Engineer: The target is a putative integrase from Orientia tsutsugamushi, possibly just one domain of it. Its site mixes aromatic and aliphatic side chains with lysines and arginines, so a binder must bury greasy surface while accommodating charge.

The target sequence is: MDERRKINKERREKREKRLKLKNELTFGQVHVKYTEYSSLYHKSWKIMAQRVKRYLESLYNKKISEITKEDIQKIFDEITARKHYVTANSILKLLSPIFNKAIEWD

The starting design, a 69-residue minibinder, is: SKELEEELEIEGEAMLVAAQIGAVLASPEERKELFEKMMNSDFFKTLQKYDPESAKELEDFIRGLFGLN

Here is the predicted structure of the unmutated complex.
């Protein structure tokens, strides 16, 4: 009796967690909304913004809650490596306050 | 000058990547703080000096992306 109730509760909780994660928006789903709108007003930076979307491809299918500081660090490492400069790290550090909360993501 | 242009290009790409990440992950309060830090960065100050029209366009683009006035 008690063991069967405990097993059923654990299965219910796992199912509910999977459903919640399934319904969570991905980075790409949110990103498309922002990038479609802004393209009408800033043509020179629009072209650059479109070109750099390739760096964000690794995030597109990730749920927002699953994105880690390491995921973002790898993106900026790629930018730096392709251009053989280390100057991008100062810009990456501007995002640090956002990622201090990433430790609480599991 | 050529070295400066290459550096500004790399930092511009990094800034646009950071802005697109911030637009998705940051709260409205965090976006405002991030925007202010971006506009006070050494990169942005250098861009303002080198190409003030491009700097104004970048400022407006990021402000719009973050939904700021």
């Amino acid at each position: 009796m008690d063991e069967r109730r405990k097993i059923n509760k654990e299965r219910r909780e796992k199912r509910e967690k999977r459903l919640k994660l399934k319904n969570e928006l991905t980075f790409g789903q949110v990103h498309v909304k922002y990038t479609e709108y802004s393209s009408l007003y800033h043509k020179s930076w629009k072209i650059m913004a479109q070109r750099v979307k390739r760096y964000l491809e690794s995030l597109y299918n990730k749920k927002i809650s699953e994105i880690t500081k390491e995921d973002i660090q790898k993106i900026f490492d790629e930018i730096t490596a392709r251009k053989h400069y280390v100057t991008a790290n100062s810009i990456l550090k501007l995002l640090s306050p956002i990622f201090n909360k990433a430790i609480e993501w599991d | 000058s050529k070295e400066l242009e290459e550096e500004l290009e790399i930092e511009g790409e990094a800034m646009l990547v950071a802005a697109q990440i911030g637009a998705v992950l940051a709260s409205p309060e965090e976006r405002k703080e991030l925007f202010e830090k971006m506009m006070n960065s050494d990169f942005f100050k250098t861009l303002q000096k080198y190409d003030p029209e491009s700097a104004k366009e970048l400022e407006d683009f990021i402000r719009g992306l973050f939904g700021l006035n």

Analyst: Every structure and every change in binding here is a computational prediction, not a measurement. Each candidate is compared with the template, the best design so far. Edited residues are always the binder's, and the partners they touch are the target's.

Engineer: What about Leu25Thr + Leu58Ala? Leu25, in helix 1, rests on Ile67 and Phe99, and Leu58, in helix 4, on Trp45.

Analyst: Predicted binding is essentially unchanged, so the template stays. Thr25 touches Phe27 and Phe99, and Ala58 still reaches Trp45, suggesting that smaller side chains suffice.

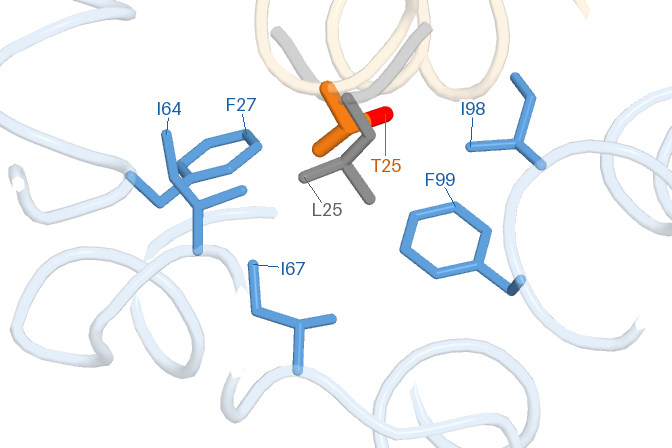
Leu25Thr near the target's Phe27, Ile67 and Phe99, with the old side chain gray, the new one orange and target residues blue. Only one of the repeated predictions is pictured each time, with dashes for its possible hydrogen bonds; the discussion ignores those that don't recur across predictions.

Engineer: And Glu7Asn, in helix 1, where the glutamate has no steady partner?

Analyst: The candidate is expected to bind about as well and is not kept. Asn7 hydrogen-bonds to His84, perhaps gaining little over bonding to water.

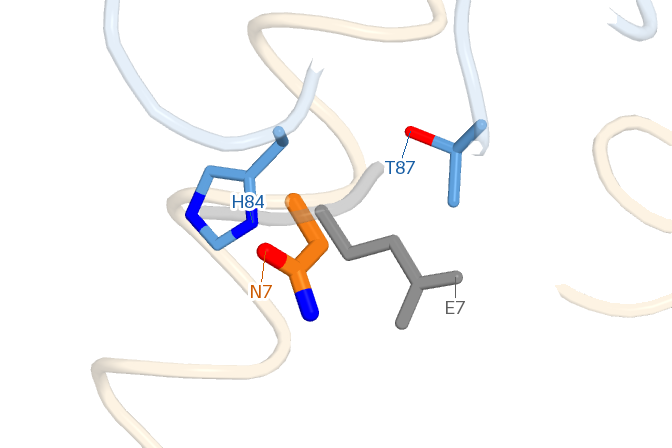
Glu7Asn beside the target's His84 and Thr87.

Engineer: In helix 4, Ser54 hydrogen-bonds to Trp45 and Leu65 lies against Tyr34. What does Ser54Ala + Leu65Asn do?

Analyst: It makes no appreciable predicted difference, and the template stands. Ala54 retains the backbone bond to Trp45, while Asn65 trades Tyr34 for hydrogen bonds to Ser38. Gains and losses may cancel.

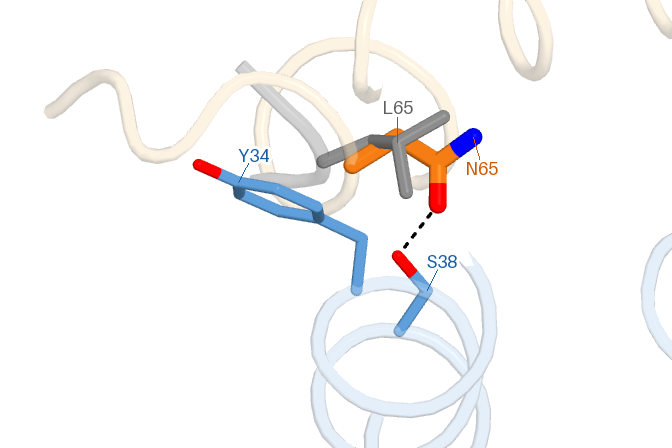
Leu65Asn with the target's Tyr34 and Ser38.

Engineer: Gln20, in helix 1, hydrogen-bonds to His31 and touches Leu56. How does Gln20His fare?

Analyst: It is predicted to boost binding and becomes the template. His20 preserves those contacts and adds Val52. The ring probably fills the space better while still offering a polar nitrogen.

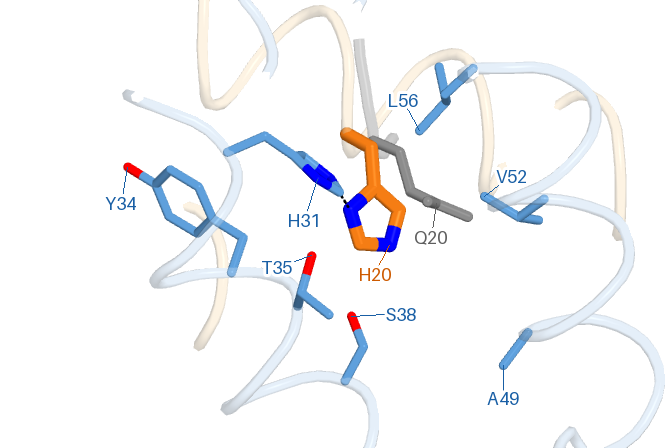
Gln20His among the target's His31, Val52 and Leu56.

Engineer: Leu8, in helix 1, has no lasting contact, and Leu65 still meets Tyr34. What of Leu8Ile + Leu65Thr?

Analyst: Expected binding holds level, so neither is adopted. Ile8 finds no partner and Thr65 keeps Tyr34. Position 65 seems tolerant.

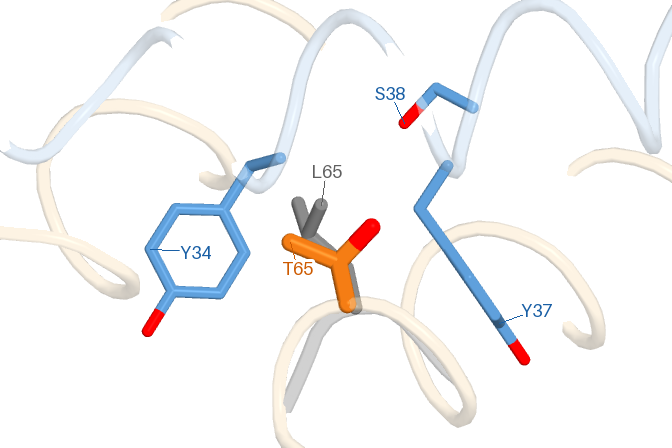
Leu65Thr near the target's Tyr34, Tyr37 and Ser38.

Engineer: Consider Ala26Leu + Gly64Phe. Ala26, in the loop after helix 1, touches Ile98, and Gly64, in helix 4, grazes Tyr37.

Analyst: This is expected to be a stronger binder, and both edits enter the template. Leu26 spans Pro97, Ile98 and Lys101, Phe64 settles against Tyr37, and the binder's Glu30 gains a salt bridge to Lys101. Both edits plausibly bury more nonpolar surface, but their shares cannot be separated.

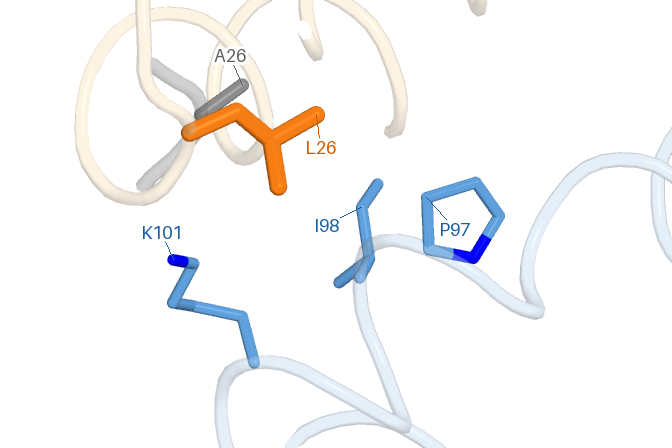
Ala26Leu with the target's Pro97, Ile98 and Lys101.

Engineer: Ala18, in helix 1, sits against Phe76. What happens with Ala18Ser?

Analyst: The prediction hardly moves, and alanine stays. Ser18 only brushes Phe76 and nearby aliphatic residues, apparently small enough to be tolerated.

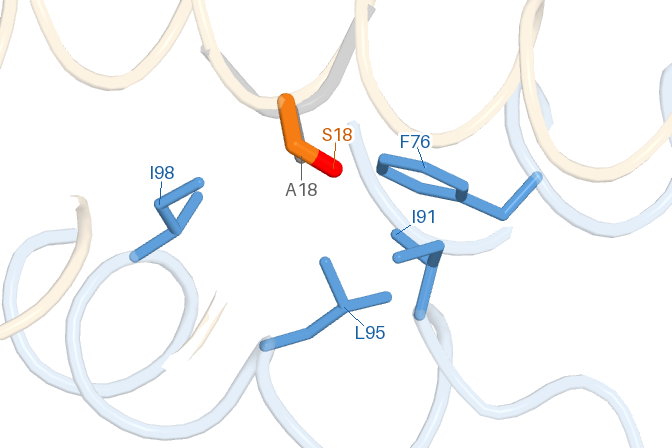
Ala18Ser facing the target's Phe76, Ile91, Leu95 and Ile98.

Engineer: And Glu11Gln, in the same helix, where the glutamate leans on Ala88 and Ile91?

Analyst: Binding is predicted to be similar, leaving the template as it is. Gln11 skims Thr87, Ser90 and Ile91, so the charge looks dispensable in this design.

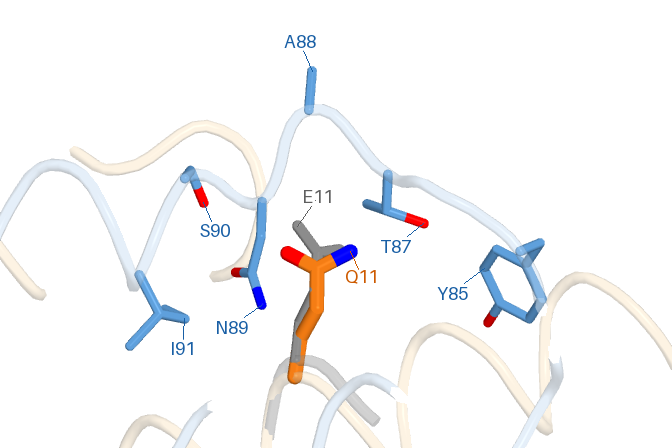
Glu11Gln beside the target's Thr87, Ala88, Ser90 and Ile91.

Engineer: What about Val17Tyr + Val24Phe, both in helix 1? Val17 nestles among Val52, Tyr55, Phe76 and Ile79, and Val24 among Phe27, Val30 and His31.

Analyst: The pair is predicted to diminish binding sharply and is dropped. No reliable bound arrangement emerges. Either ring, or both, may overcrowd a space that valine already fills.

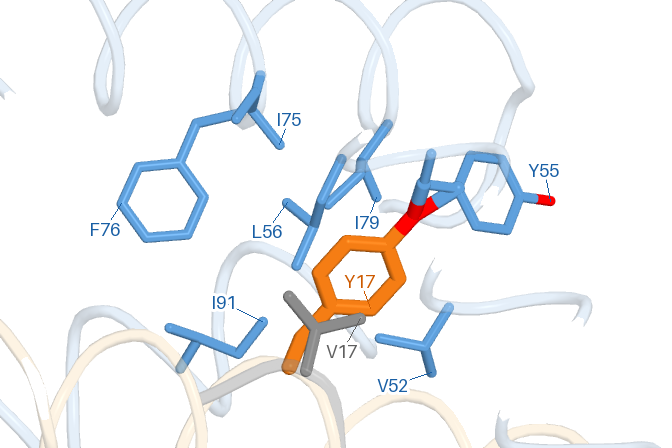
Val17Tyr amid the target's Val52, Tyr55, Phe76 and Ile79.

Engineer: With Val17 in that same pocket and Leu58 on Trp45, how does Val17Thr + Leu58Ala compare?

Analyst: A stronger binder is expected, and it becomes the template. Thr17 holds Phe76 and Ile79, Ala58 holds Trp45, and the binder's Glu13 gains a hydrogen bond to Tyr55. Threonine's valine-like shape probably preserves the fit. Leu58Ala appeared earlier in a neutral pair, which hints at Thr17 without isolating it.

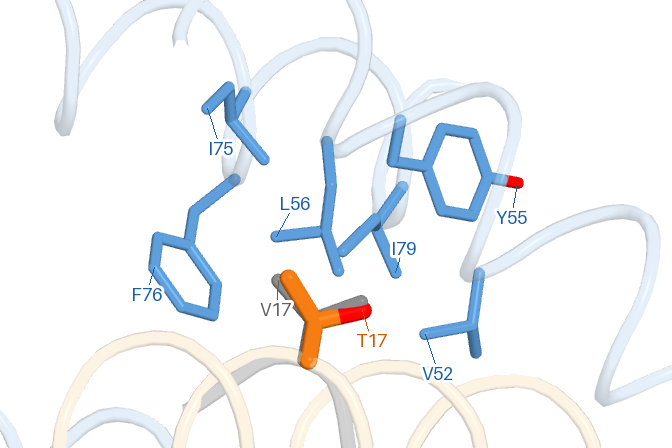
Val17Thr with the target's Tyr55, Phe76 and Ile79.

Engineer: In helix 1, Gly12 just reaches Met48, while His20 bonds to His31 and touches Tyr37 and Leu56. What does Gly12Leu + His20Thr give?

Analyst: An expected weaker binder, which is set aside. Leu12 meets Met48, but Thr20 loses the hydrogen bond and Tyr37. Threonine may be too short, or Leu12 may shift the helix.

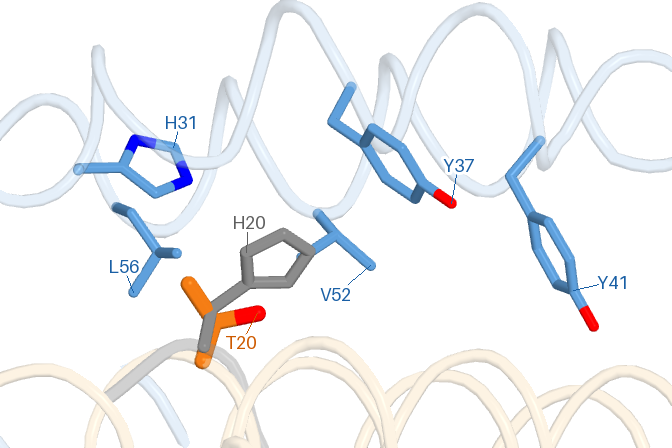
His20Thr near the target's His31, Tyr37 and Leu56.

Engineer: And Glu30Val + Glu57Leu? Glu30, in helix 2, pairs with Lys101, and Glu57, in helix 4, hydrogen-bonds to Ser44 and touches Trp45.

Analyst: Together they are predicted to diminish binding greatly, with no dependable pose, so both glutamates stay. Nonpolar side chains cannot replace those polar bonds, though either loss could be responsible.

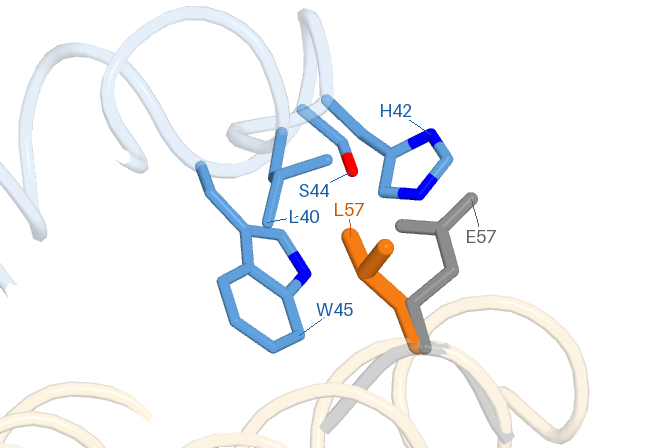
Glu57Leu, laid onto the earlier design's pose, near the target's Ser44 and Trp45.

Engineer: What of Glu6Asp + His20Met? Glu6, early in helix 1, now lacks a steady partner, and His20 still contacts His31, Tyr37 and Leu56.

Analyst: These edits are predicted to boost binding and join the template. Asp6 forms a salt bridge with Lys83 and a hydrogen bond with Tyr85. Met20 lies against His31 and Leu56 without histidine's hydrogen bond, so that bond appears inessential. The gain could come from either edit.

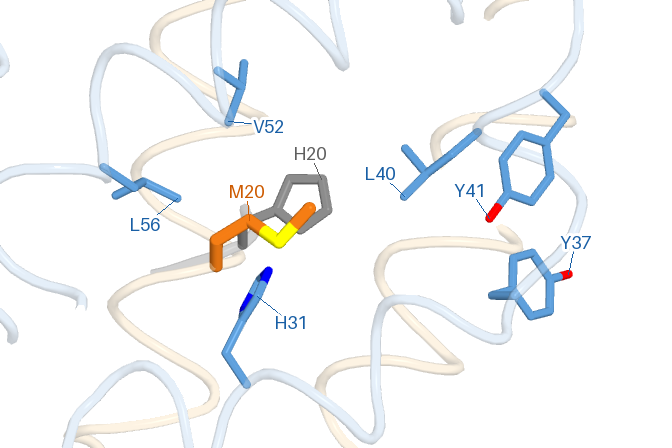
His20Met beside the target's His31, Tyr37 and Leu56.

Engineer: Thr17 now touches Leu56, Phe76 and Ile79, and Leu34, in helix 2, touches Leu94. How does Thr17Arg + Leu34Ala do?

Analyst: It is expected to be a far weaker binder, lacks a trustworthy pose, and is discarded. Arginine probably suits this tight, greasy pocket poorly, and trimming Leu34 may cost packing too.

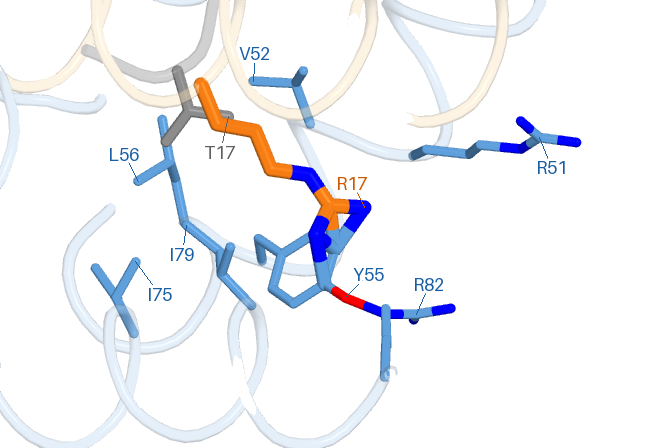
Thr17Arg among the target's Tyr55, Leu56, Ile79 and Arg82.

Engineer: Take Glu13Lys + Glu57Ile. Glu13, in helix 1, forms salt bridges with Arg51 and Arg82 and bonds to Tyr55, while Glu57 now hydrogen-bonds to Trp45.

Analyst: Predicted binding falls steeply, with no convincing complex, and the template is retained. Lysine would likely repel both arginines. Ile57 also removes a hydrogen bond, so the blame may be shared.

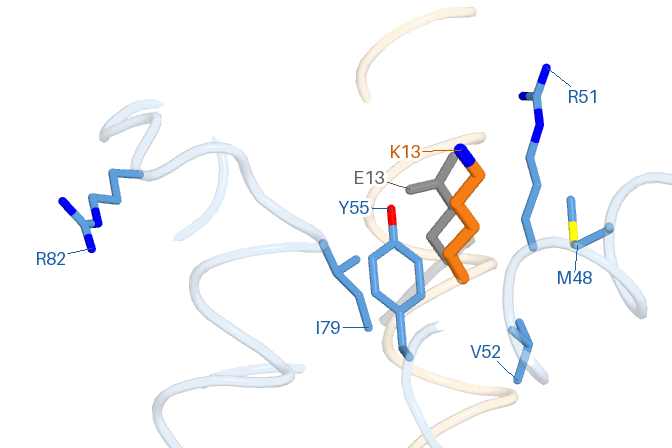
Glu13Lys near the target's Arg51, Tyr55 and Arg82.

Engineer: At the start of helix 1, Lys2 is near the like-charged Lys83, and Glu7 touches Val86. What about Lys2Glu + Glu7Met?

Analyst: Expected binding is much the same, so neither carries forward. Glu2 has no stable partner and Met7 keeps Val86. The removed repulsion was probably minor.

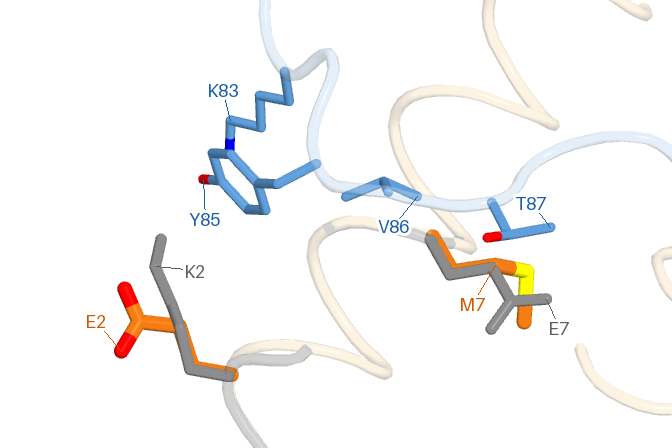
Glu7Met and Lys2Glu near the target's Lys83 and Val86.

Engineer: And Glu11Tyr + Met38Leu? Glu11 now touches Ala88 and hydrogen-bonds to the backbone of Ser90 and Ile91. Met38, in helix 2, grazes Leu94.

Analyst: This is predicted to diminish binding severely and is rejected. Tyr11 bonds to Thr87's backbone instead and touches Val86 and Ile91, while Leu38 meets Leu94. The binder's Met15 and Phe43 lose contacts with Ile91 and Ser90, respectively. The ring may disturb that region, though Leu38 could contribute.

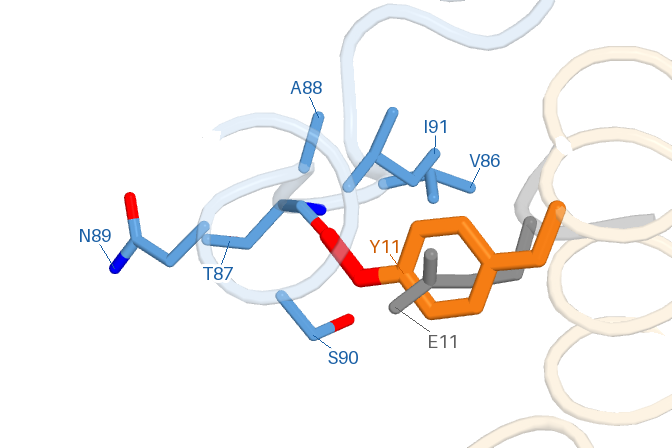
Glu11Tyr with the target's Val86, Thr87, Ser90 and Ile91.

Engineer: Glu11 has those same backbone bonds, and nearby Ala14 lies against Phe76 and Ile91. What does Glu11Lys + Ala14Phe do?

Analyst: The candidate is expected to be a weaker binder and is not kept. Lys11 bonds to Ser90, and Phe14 reaches widely, including Ile79, Leu92 and Leu95. Yet the binder's Met15 and Ala18 lose their packing, so the ring may wedge the helix away, or lysine may suit the backbone site less well.

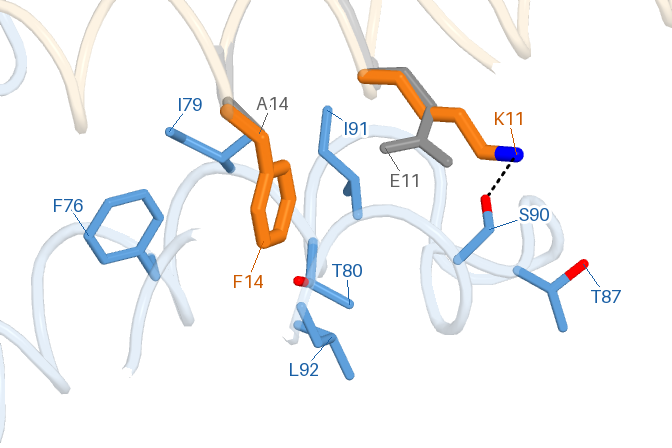
Ala14Phe + Glu11Lys near the target's Phe76, Ile79, Ser90 and Ile91.

Engineer: Which design is best overall?

Analyst: The template carrying Glu6Asp + Val17Thr + Gln20Met + Ala26Leu + Leu58Ala + Gly64Phe. It is expected to be a far stronger binder than the start, with a confidently predicted interface.

Its sequence is: SKELEDELEIEGEAMLTAAMIGAVLLSPEERKELFEKMMNSDFFKTLQKYDPESAKEAEDFIRFLFGLN

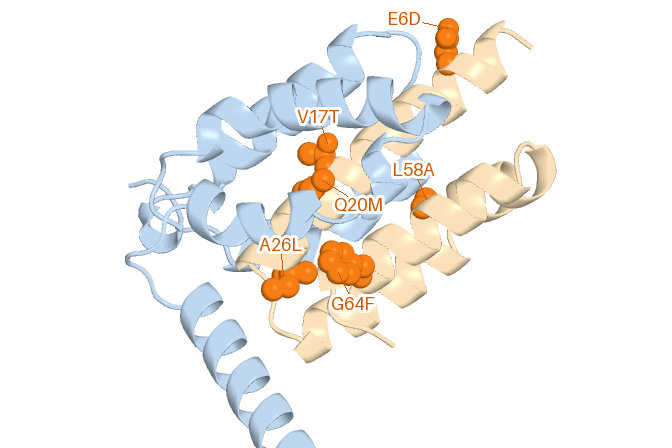
The final complex, with the target pale blue, the binder pale orange and side chains that differ from the start as orange spheres.

Engineer: What does this target want from a binder?

Analyst: The predictions favor a helix with compact side chains, Ala14, Thr17, Ala18 and Val24, facing the hydrophobic surface around the target's Phe76, Ile79 and Phe27. Between them, the binder's Ile21 packs into that surface, and Met20 lies against the target's His31 and Leu56. Larger nonpolar groups suit the edges, with Leu26 on the target's Pro97 and Ile98, and Phe64 on its Tyr34 and Tyr37.

They also favor binder carboxylates with specific target partners: Asp6 with Lys83, Glu13 with Arg51 and Arg82, Glu30 with Lys101, and Glu57 with Trp45. Binder position 11 accepts glutamate or, in an earlier template, glutamine. They disfavor bulky residues at 11, 14, 17 and 24, positive charge at 11, 13 and 17, and nonpolar replacements at 30 and 57, although each of those warnings comes from paired edits.